The target, the dihydroxyacetone kinase phosphoryl donor subunit DhaM from Alicyclobacillus, posed a problem of mixed chemistry. Its site set greasy and aromatic side chains among acids and arginines, across helices and a strand. A binder had to cover the nonpolar patches without stranding the charges beside them.

Target sequence: MDGAGIVIVSHSGKLSTGLAELLHQVAPNVQVAVASASSETLGTSAESIRSAIFEMPQSHHVIVLFDLGSSLLNAEVALELLDSATQARVHLVDAPLVEGAVAAAVALQSGLSWEEAVRQAQSARMTPKIAT

Starting nanobody (VHH): QVQLVESGGGLVQAGGSLRLSCAASRSDSSIVSAGWYRQAPGKQRELVADILSDGTTSYADSVKGRFTIARDNAKNTAYLQMNSLKPEDTAVYYCNALVEFRTVNDLWGQGTQVTVSS

Predicted starting complex, target first:
Amino acid sequence: MDGAGIVIVSHSGKLSTGLAELLHQVAPNVQVAVASASSETLGTSAESIRSAIFEMPQSHHVIVLFDLGSSLLNAEVALELLDSATQARVHLVDAPLVEGAVAAAVALQSGLSWEEAVRQAQSARMTPKIAT
Amino acid sequence: QVQLVESGGGLVQAGGSLRLSCAASRSDSSIVSAGWYRQAPGKQRELVADILSDGTTSYADSVKGRFTIARDNAKNTAYLQMNSLKPEDTAVYYCNALVEFRTVNDLWGQGTQVTVSS
């Protein structure tokens, strides 16, 4: 079973770095990288995302979480520039950034598959912070 | 935007066969992994079979040797071939899949009834 890591894509470097620090606290064995979507050019944002993906071992699946829809667009461009083998192991996940990243990281830290980590990240969309 | 559409359920006599299908509703999407679950009246939903992204399959003990899960990427569809059906197999069967369309999404079908008469 291949390992997995998390890439955080954000318009704010402080946001992504702070989230990565949180993930390291709750999931110290999960590799986390950050990428910027705040560049003035699309090519520079796509390269930042590509670079973060390549920080992961090539045997790893990569779960990509993002803060805003424009960060998703930058991530999609980055993926189009990758070879097909790399594309197959990179997974963009539409989940609440903080809750989804924590859920994914905890799942991976617990030894669950990348597929299960994606499922747990997405389940955060249906879990309000305030129980009623 | 992307939905899973199940088909192939129905009424069958014991010993018979059915093939369940689960198709993603968009041609520009892909099923990455899929599984079939079932829930009989008064029981908890249970995993019947799954197929992972690398093609690895697994089955509940109660269906091994009788059921086969497969994925047809060209048709963007997952299948459950159910042979040698028993009354105990009577349940609502649900497809669950990770489907990639821009992002990877965990989706559930509506369920399809399978009834096995003795």

Residues were numbered sequentially along each chain, not by an antibody scheme. All structures and binding outcomes here were computed, and none was measured. Each step edited the reference, meaning the best binder so far, initially the starting nanobody.

Step 1 combined Ser53→Leu in CDR2 with Glu100→Asp and Thr103→Leu in CDR3. Ser53 had hydrogen-bonded to target Glu115, Glu100 had grazed target Val90, and Thr103 had rested against target Leu72, Leu92 and Asp94. These edits were expected to lower affinity. The variant could not be placed reliably, but leucine's inability to replace the serine's hydrogen bond was one plausible cost.

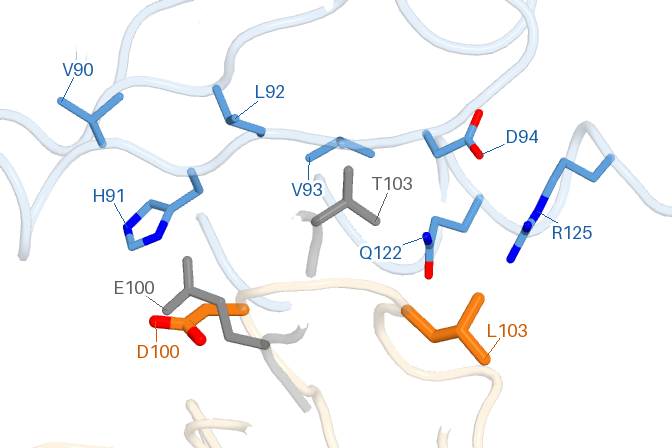
Thr103→Leu and Glu100→Asp, overlaid on the reference pose near target Val90, Leu92 and Asp94, with old side chains gray, new ones orange and target residues blue. Throughout, dashed lines are the polar contacts of just the one model drawn; the text follows the consensus of the predictions, so the two can differ.

Step 2 made Ala97→Glu, Glu100→Leu and Thr103→Trp, all in CDR3. Ala97 had only brushed target Arg119, and the other two sat as before. The predicted interaction suffered. No trustworthy pose emerged; tryptophan may have been too bulky for the threonine's place.

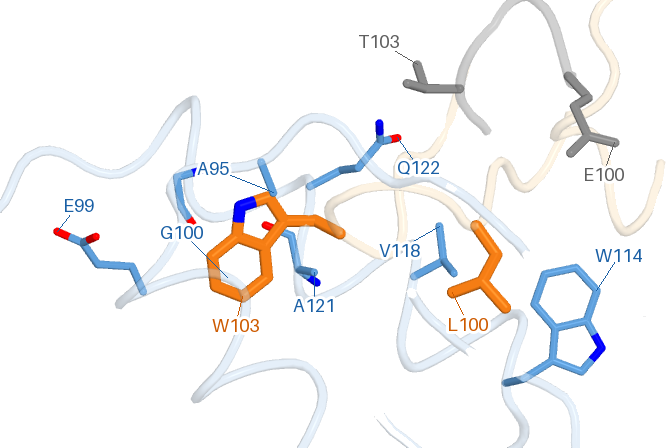
Thr103→Trp and Glu100→Leu, overlaid on the reference pose, with target Trp114, Val118 and Gln122.

Step 3 tried Leu98→Arg, Glu100→Asn and Val104→Trp. Leu98 had lain against target Glu115 and Arg119, and Glu100 near Val90. Val104 had touched target His91 and Val118 while its backbone hydrogen-bonded to Gln122 and the Leu92 backbone. With these edits, engagement was predicted to be impaired. The pose was uncertain, though arginine might have repelled Arg119 and tryptophan crowded the backbone pairing.

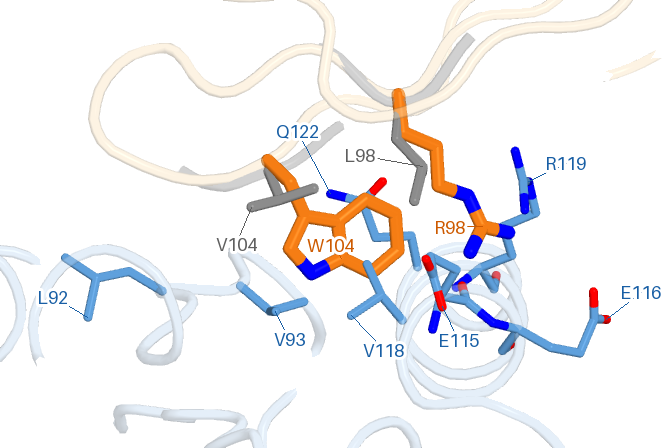
Leu98→Arg and Val104→Trp, overlaid on the reference pose near target Leu92, Glu115 and Arg119.

Step 4 introduced Ser53→His, Leu98→Trp and Glu100→Ile, replacing both residues that met target Glu115 and the one skimming Val90. The change hurt modelled binding. No dependable placement was found, and two new rings around Glu115 perhaps needed more room than was available.

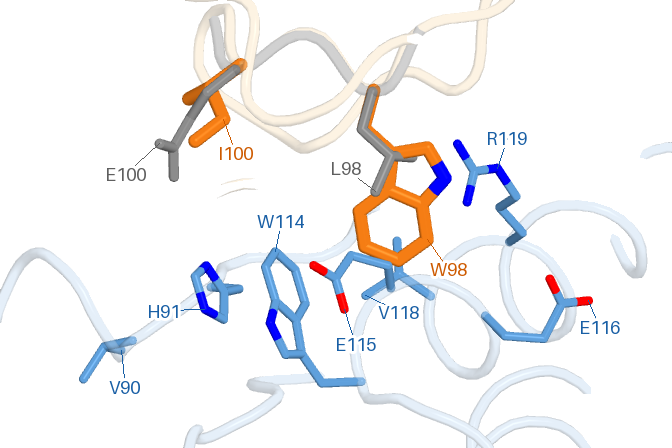
Leu98→Trp and Glu100→Ile, overlaid on the reference pose near target Val90, Glu115 and Arg119.

Step 5 joined Val32→Leu and Ser33→Thr in CDR1 with Arg102→Thr in CDR3. Val32 had leaned on target Trp114, Ser33 had brushed Glu115 and Arg119, and Arg102 had formed a salt bridge with target Glu76. The computed call was a loss. The complex was unresolved, but a short, neutral threonine could not have kept that bridge.

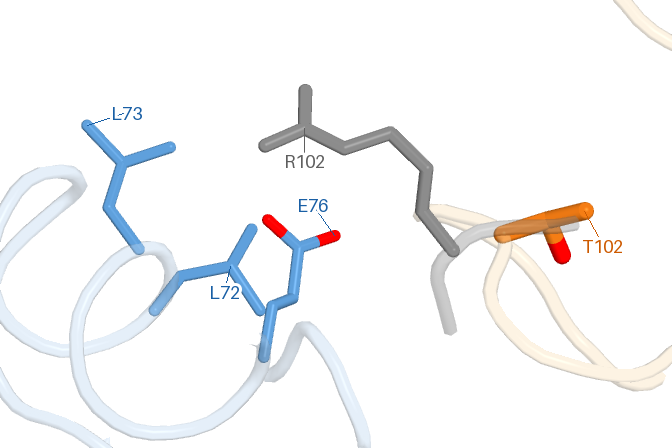
Arg102→Thr, overlaid on the reference pose beside target Leu72, Leu73 and Glu76.

Step 6 made Asn96→Gln, Phe101→Leu and Asn105→Asp in CDR3. Asn96 had hydrogen-bonded to target Arg119 and Asn105 to target Gln122, while Phe101 had no steady partner. The variant behaved as a greatly improved binder in the prediction and became the reference. Gln96 merely lay against Arg119, Leu101 remained unengaged, and Asp105 kept the Gln122 bond. Binder Tyr37 gained a hydrogen bond to Arg119, and Thr103 left Asp94. An added acid near target Arg125 plausibly helped, although no edit was isolated.

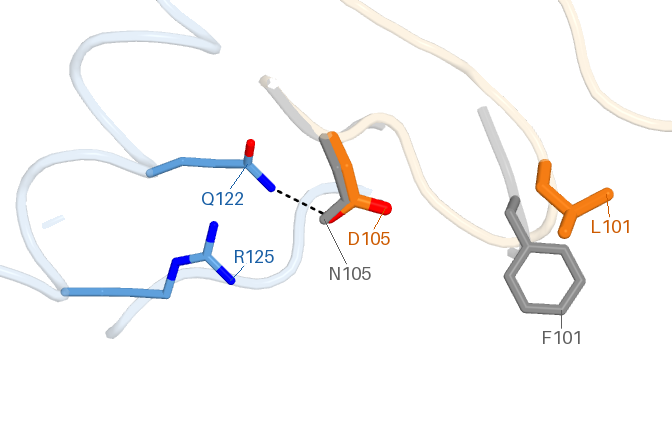
Asn105→Asp and Phe101→Leu, with target Gln122 and Arg125.

Step 7 tried Leu52→Met in CDR2, Arg102→Pro and Asp106→Glu. Leu52 had touched target Glu115, and Arg102 had paired with Glu76. Asp106, in CDR3, had made a salt bridge to target Arg119 and a backbone hydrogen bond to Gln122. The edits were expected to lower affinity sharply. Met52 and Glu106 kept their predecessors' contacts, but Pro102 only rested against Glu76. Neighboring contacts shifted, and binder Tyr37 lost its Arg119 bond. The missing salt bridge seemed the likeliest cause, possibly with proline distorting the loop.

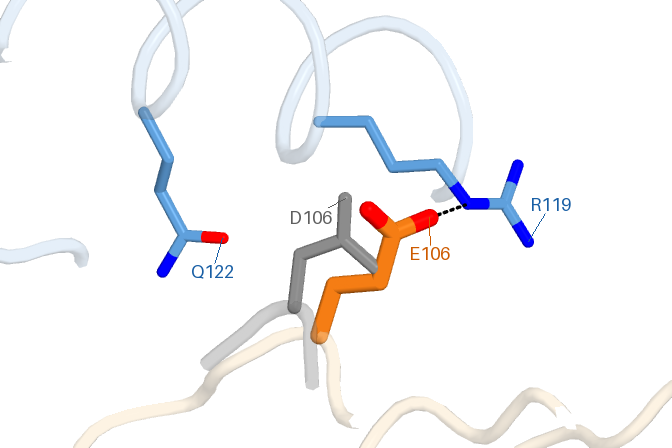
Asp106→Glu beside target Arg119 and Gln122.

Step 8 paired Val104→Ile with Asp106→Glu. The valine had touched target His91 and Val118, and the aspartate had bridged to Arg119. The predicted interaction benefited, and this variant became the reference. Ile104 preserved the valine's contacts and also reached target Trp114, while Glu106 retained the salt bridge. Binder Glu100 gained a hydrogen bond to His91 as Tyr37 lost its bond to Arg119. Slightly longer side chains of unchanged character may have fitted better, and Glu106 now looked an unlikely culprit for step 7.

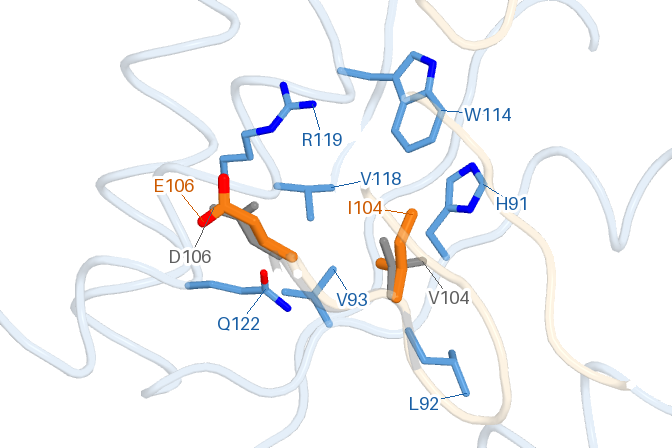
Val104→Ile and Asp106→Glu among target His91, Trp114, Val118 and Arg119.

Step 9 combined Gln96→Asn, Arg102→Asp and Glu106→Ile. Gln96 by then only grazed target Arg119, whereas Arg102 and Glu106 held salt bridges to target Glu76 and Arg119. Engagement was predicted to be severely impaired. No reliable pose remained, probably because both bridges were removed and an acid was set against Glu76.

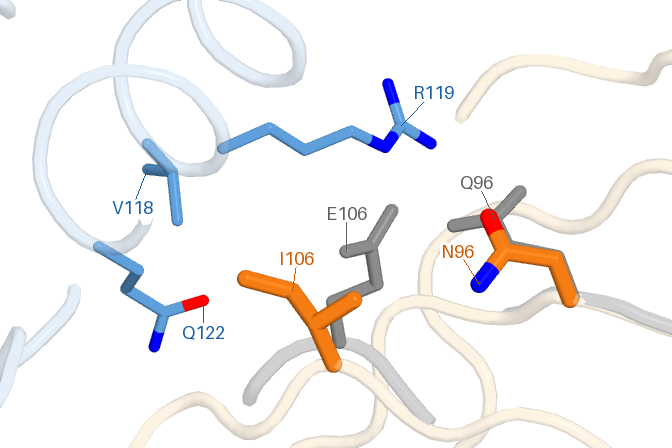
Glu106→Ile and Gln96→Asn, overlaid on the reference pose near target Val118, Arg119 and Gln122.

Step 10 made Ser33→Arg, Leu52→Met and Gln96→Thr. In this reference Ser33 had hydrogen-bonded to target Arg119, Gln96 had skimmed it, and Leu52 had touched Glu115. The change badly hurt computed binding. The placement was doubtful, but a positive charge facing Arg119 offered a possible explanation.

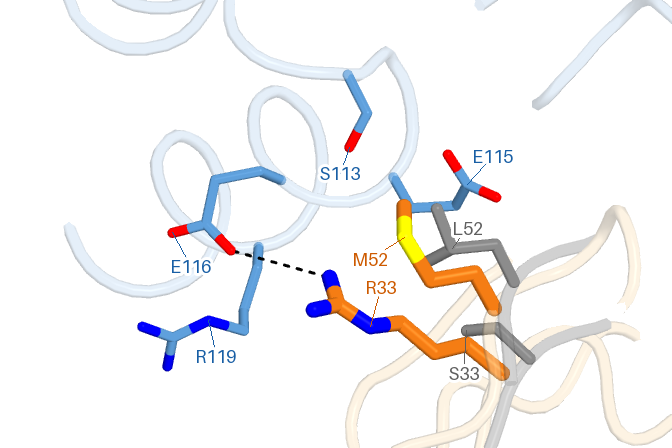
Ser33→Arg and Leu52→Met near target Glu115, Glu116 and Arg119.

Step 11 introduced Leu52→Trp, Leu98→Val and Glu100→Met. Both leucines had lain against target Glu115, Leu98 also against Arg119, and Glu100 had hydrogen-bonded to target His91. The predicted call was a large loss. The model settled on no pose; reshaping the cover over Glu115 and giving up the polar partner for His91 could each have contributed.

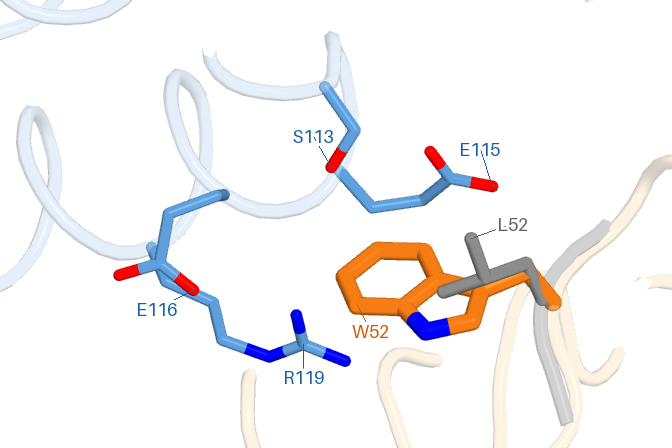
Leu52→Trp, overlaid on the reference pose near target Ser113, Glu115 and Arg119.

Step 12 tried Gln96→Asn, Glu100→Arg and Ile104→Val. Gln96 had brushed target Arg119, Glu100 had bonded to His91, and Ile104 had touched His91, Trp114 and Val118. The variant was modelled as an improved binder and became the reference. Asn96 recovered its hydrogen bond to Arg119, and Arg100 bonded to both His91 and the backbone of target Ala88. Val104 kept its backbone bonds and His91 but did not reach Trp114 or Val118. The added polar contacts, helped by arginine's length, may have outweighed the lost packing.

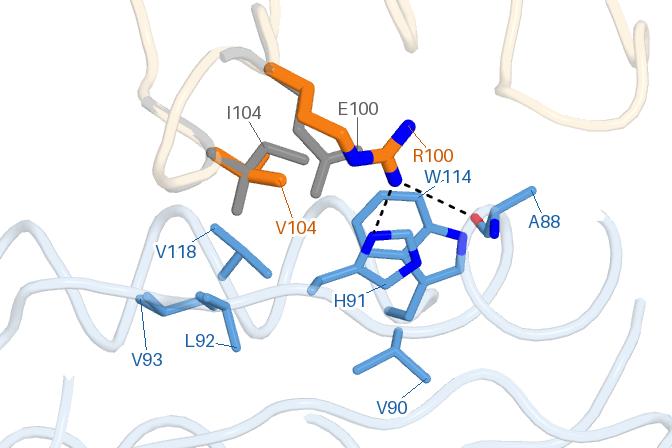
Ile104→Val and Glu100→Arg near target Ala88, His91 and Trp114.

Step 13 combined Leu52→Lys, Leu98→Thr and Val104→Met. The leucines had covered target Glu115, and Val104 had sat against His91. These edits were expected to lower affinity greatly. No credible pose appeared, despite a lysine that might have paired with Glu115. Losing nonpolar cover, or the β-branching that favors an extended backbone at 104, may have mattered more.

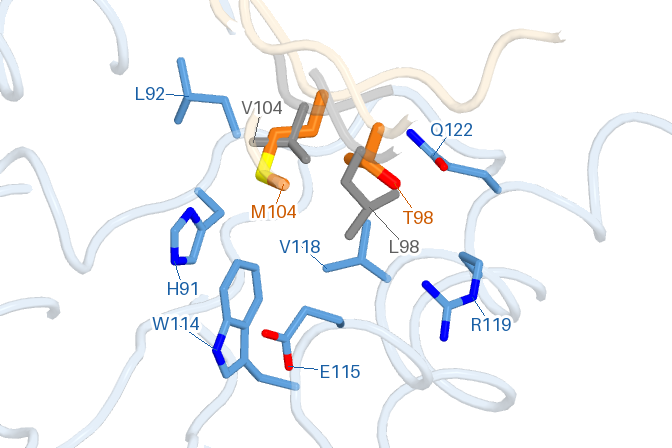
Val104→Met and Leu98→Thr near target His91, Leu92, Glu115 and Arg119.

Step 14 made Arg102→Tyr, Val104→Ile and Glu106→Thr, replacing the salt-bridge partners of target Glu76 and Arg119 and the valine beside His91. The computed interaction suffered heavily. Tyr102 lay against Glu76, Ile104 reached Trp114, and Thr106 touched Arg119 and added a hydrogen bond to Gln122. Both salt bridges were gone, however. Since isoleucine had been accommodated in step 8, neutral contacts were probably poor substitutes for the charges.

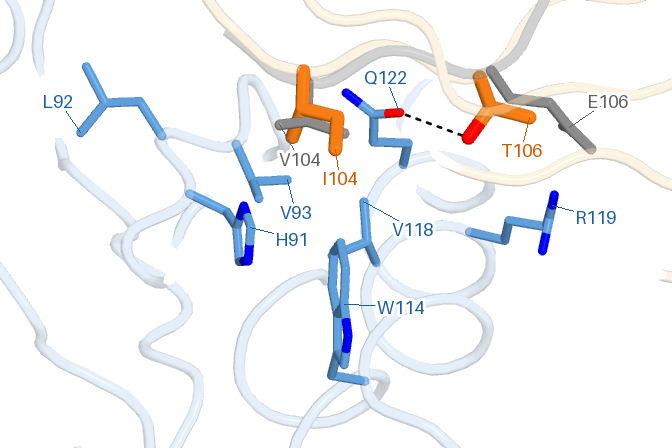
Val104→Ile and Glu106→Thr among target His91, Trp114, Arg119 and Gln122.

Step 15 introduced Leu52→Trp, Ser53→Asn and Leu98→Gly. The leucines had flanked target Glu115, and Ser53 by then hydrogen-bonded to both Trp114 and Glu115. Engagement was predicted to be strongly impaired. The binder's position was uncertain; larger CDR2 residues may have crowded this helix while glycine left a gap.

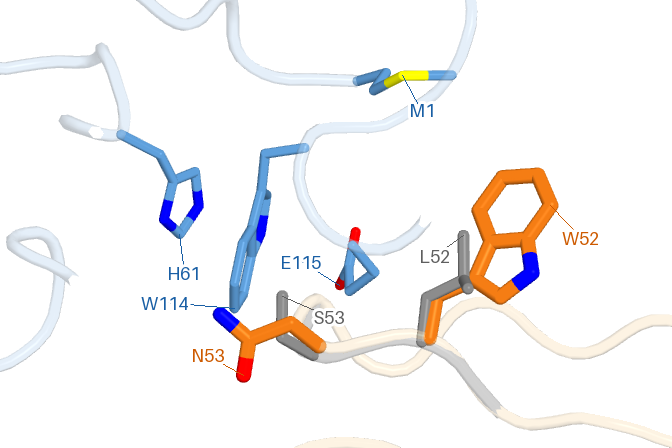
Ser53→Asn and Leu52→Trp, overlaid on the reference pose near target Trp114 and Glu115.

Step 16 tried Arg100→Glu, Asp105→Asn and Glu106→Ala. Arg100 had bonded to target Ala88 and His91, Asp105 had bonded to Gln122 and now also formed a salt bridge with target Arg125, and Glu106 had paired with Arg119. The change hurt predicted binding severely. No firm pose was obtained, plausibly because both target arginines lost their acidic partners.

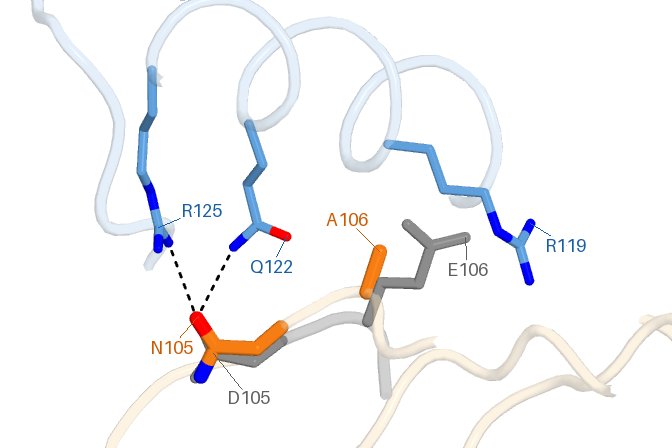
Glu106→Ala and Asp105→Asn beside target Arg119, Gln122 and Arg125.

Step 17 combined Val32→Ile, Thr103→Phe and Asp105→Arg. Val32 had touched target Trp114, Thr103 had met Leu72 and Leu92, and Asp105 had engaged Gln122 and Arg125. The modelled call was a large loss. The complex could not be placed with assurance. Arginine facing Arg125 suggested repulsion, and extra bulk at 103 was again suspect.

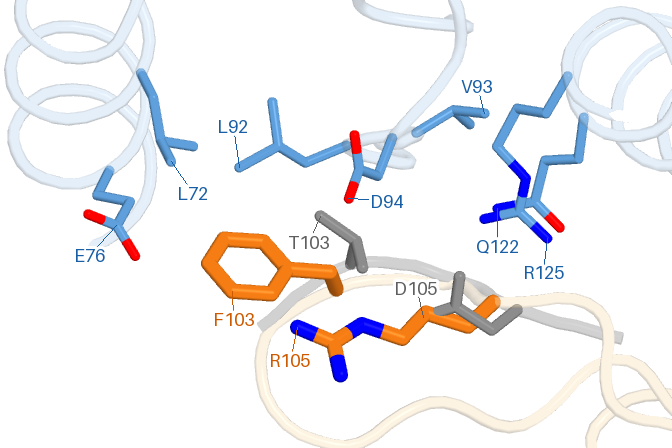
Thr103→Phe and Asp105→Arg near target Leu72, Leu92 and Arg125.

The best design overall came from step 12. It had a confidently modelled interface and was predicted to bind far better than the start, from which it differed by Glu100→Arg, Phe101→Leu, Asn105→Asp and Asp106→Glu.

Its sequence: QVQLVESGGGLVQAGGSLRLSCAASRSDSSIVSAGWYRQAPGKQRELVADILSDGTTSYADSVKGRFTIARDNAKNTAYLQMNSLKPEDTAVYYCNALVRLRTVDELWGQGTQVTVSS

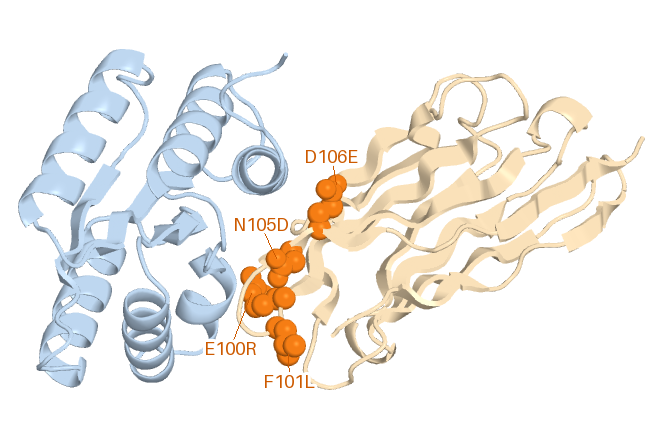
The whole final complex, with the target pale blue, the binder pale orange and side chains that differed from the start as orange spheres.

Edits always came in groups, so the preferences at single positions remained inferences. The predictions favored a CDR3 that matched the target's charges: Arg102 for target Glu76, Asp105 for Arg125, and an acid at 106 for Arg119. Between these, they favored a compact threonine at 103 and valine or isoleucine at 104, whose backbone paired with target Leu92. Binder Arg100 supplied hydrogen bonds to Ala88 and His91, and Asn96 to Arg119. Around target Trp114 and Glu115, the favored binder residues were the modest nonpolar Val32, Leu52 and Leu98 and the small, polar Ser53. The predictions argued against neutralizing or reversing the salt bridges, placing positive charges opposite the target's arginines, trimming Leu98, and putting bulky rings at binder positions 52, 53, 98, 103 or 104.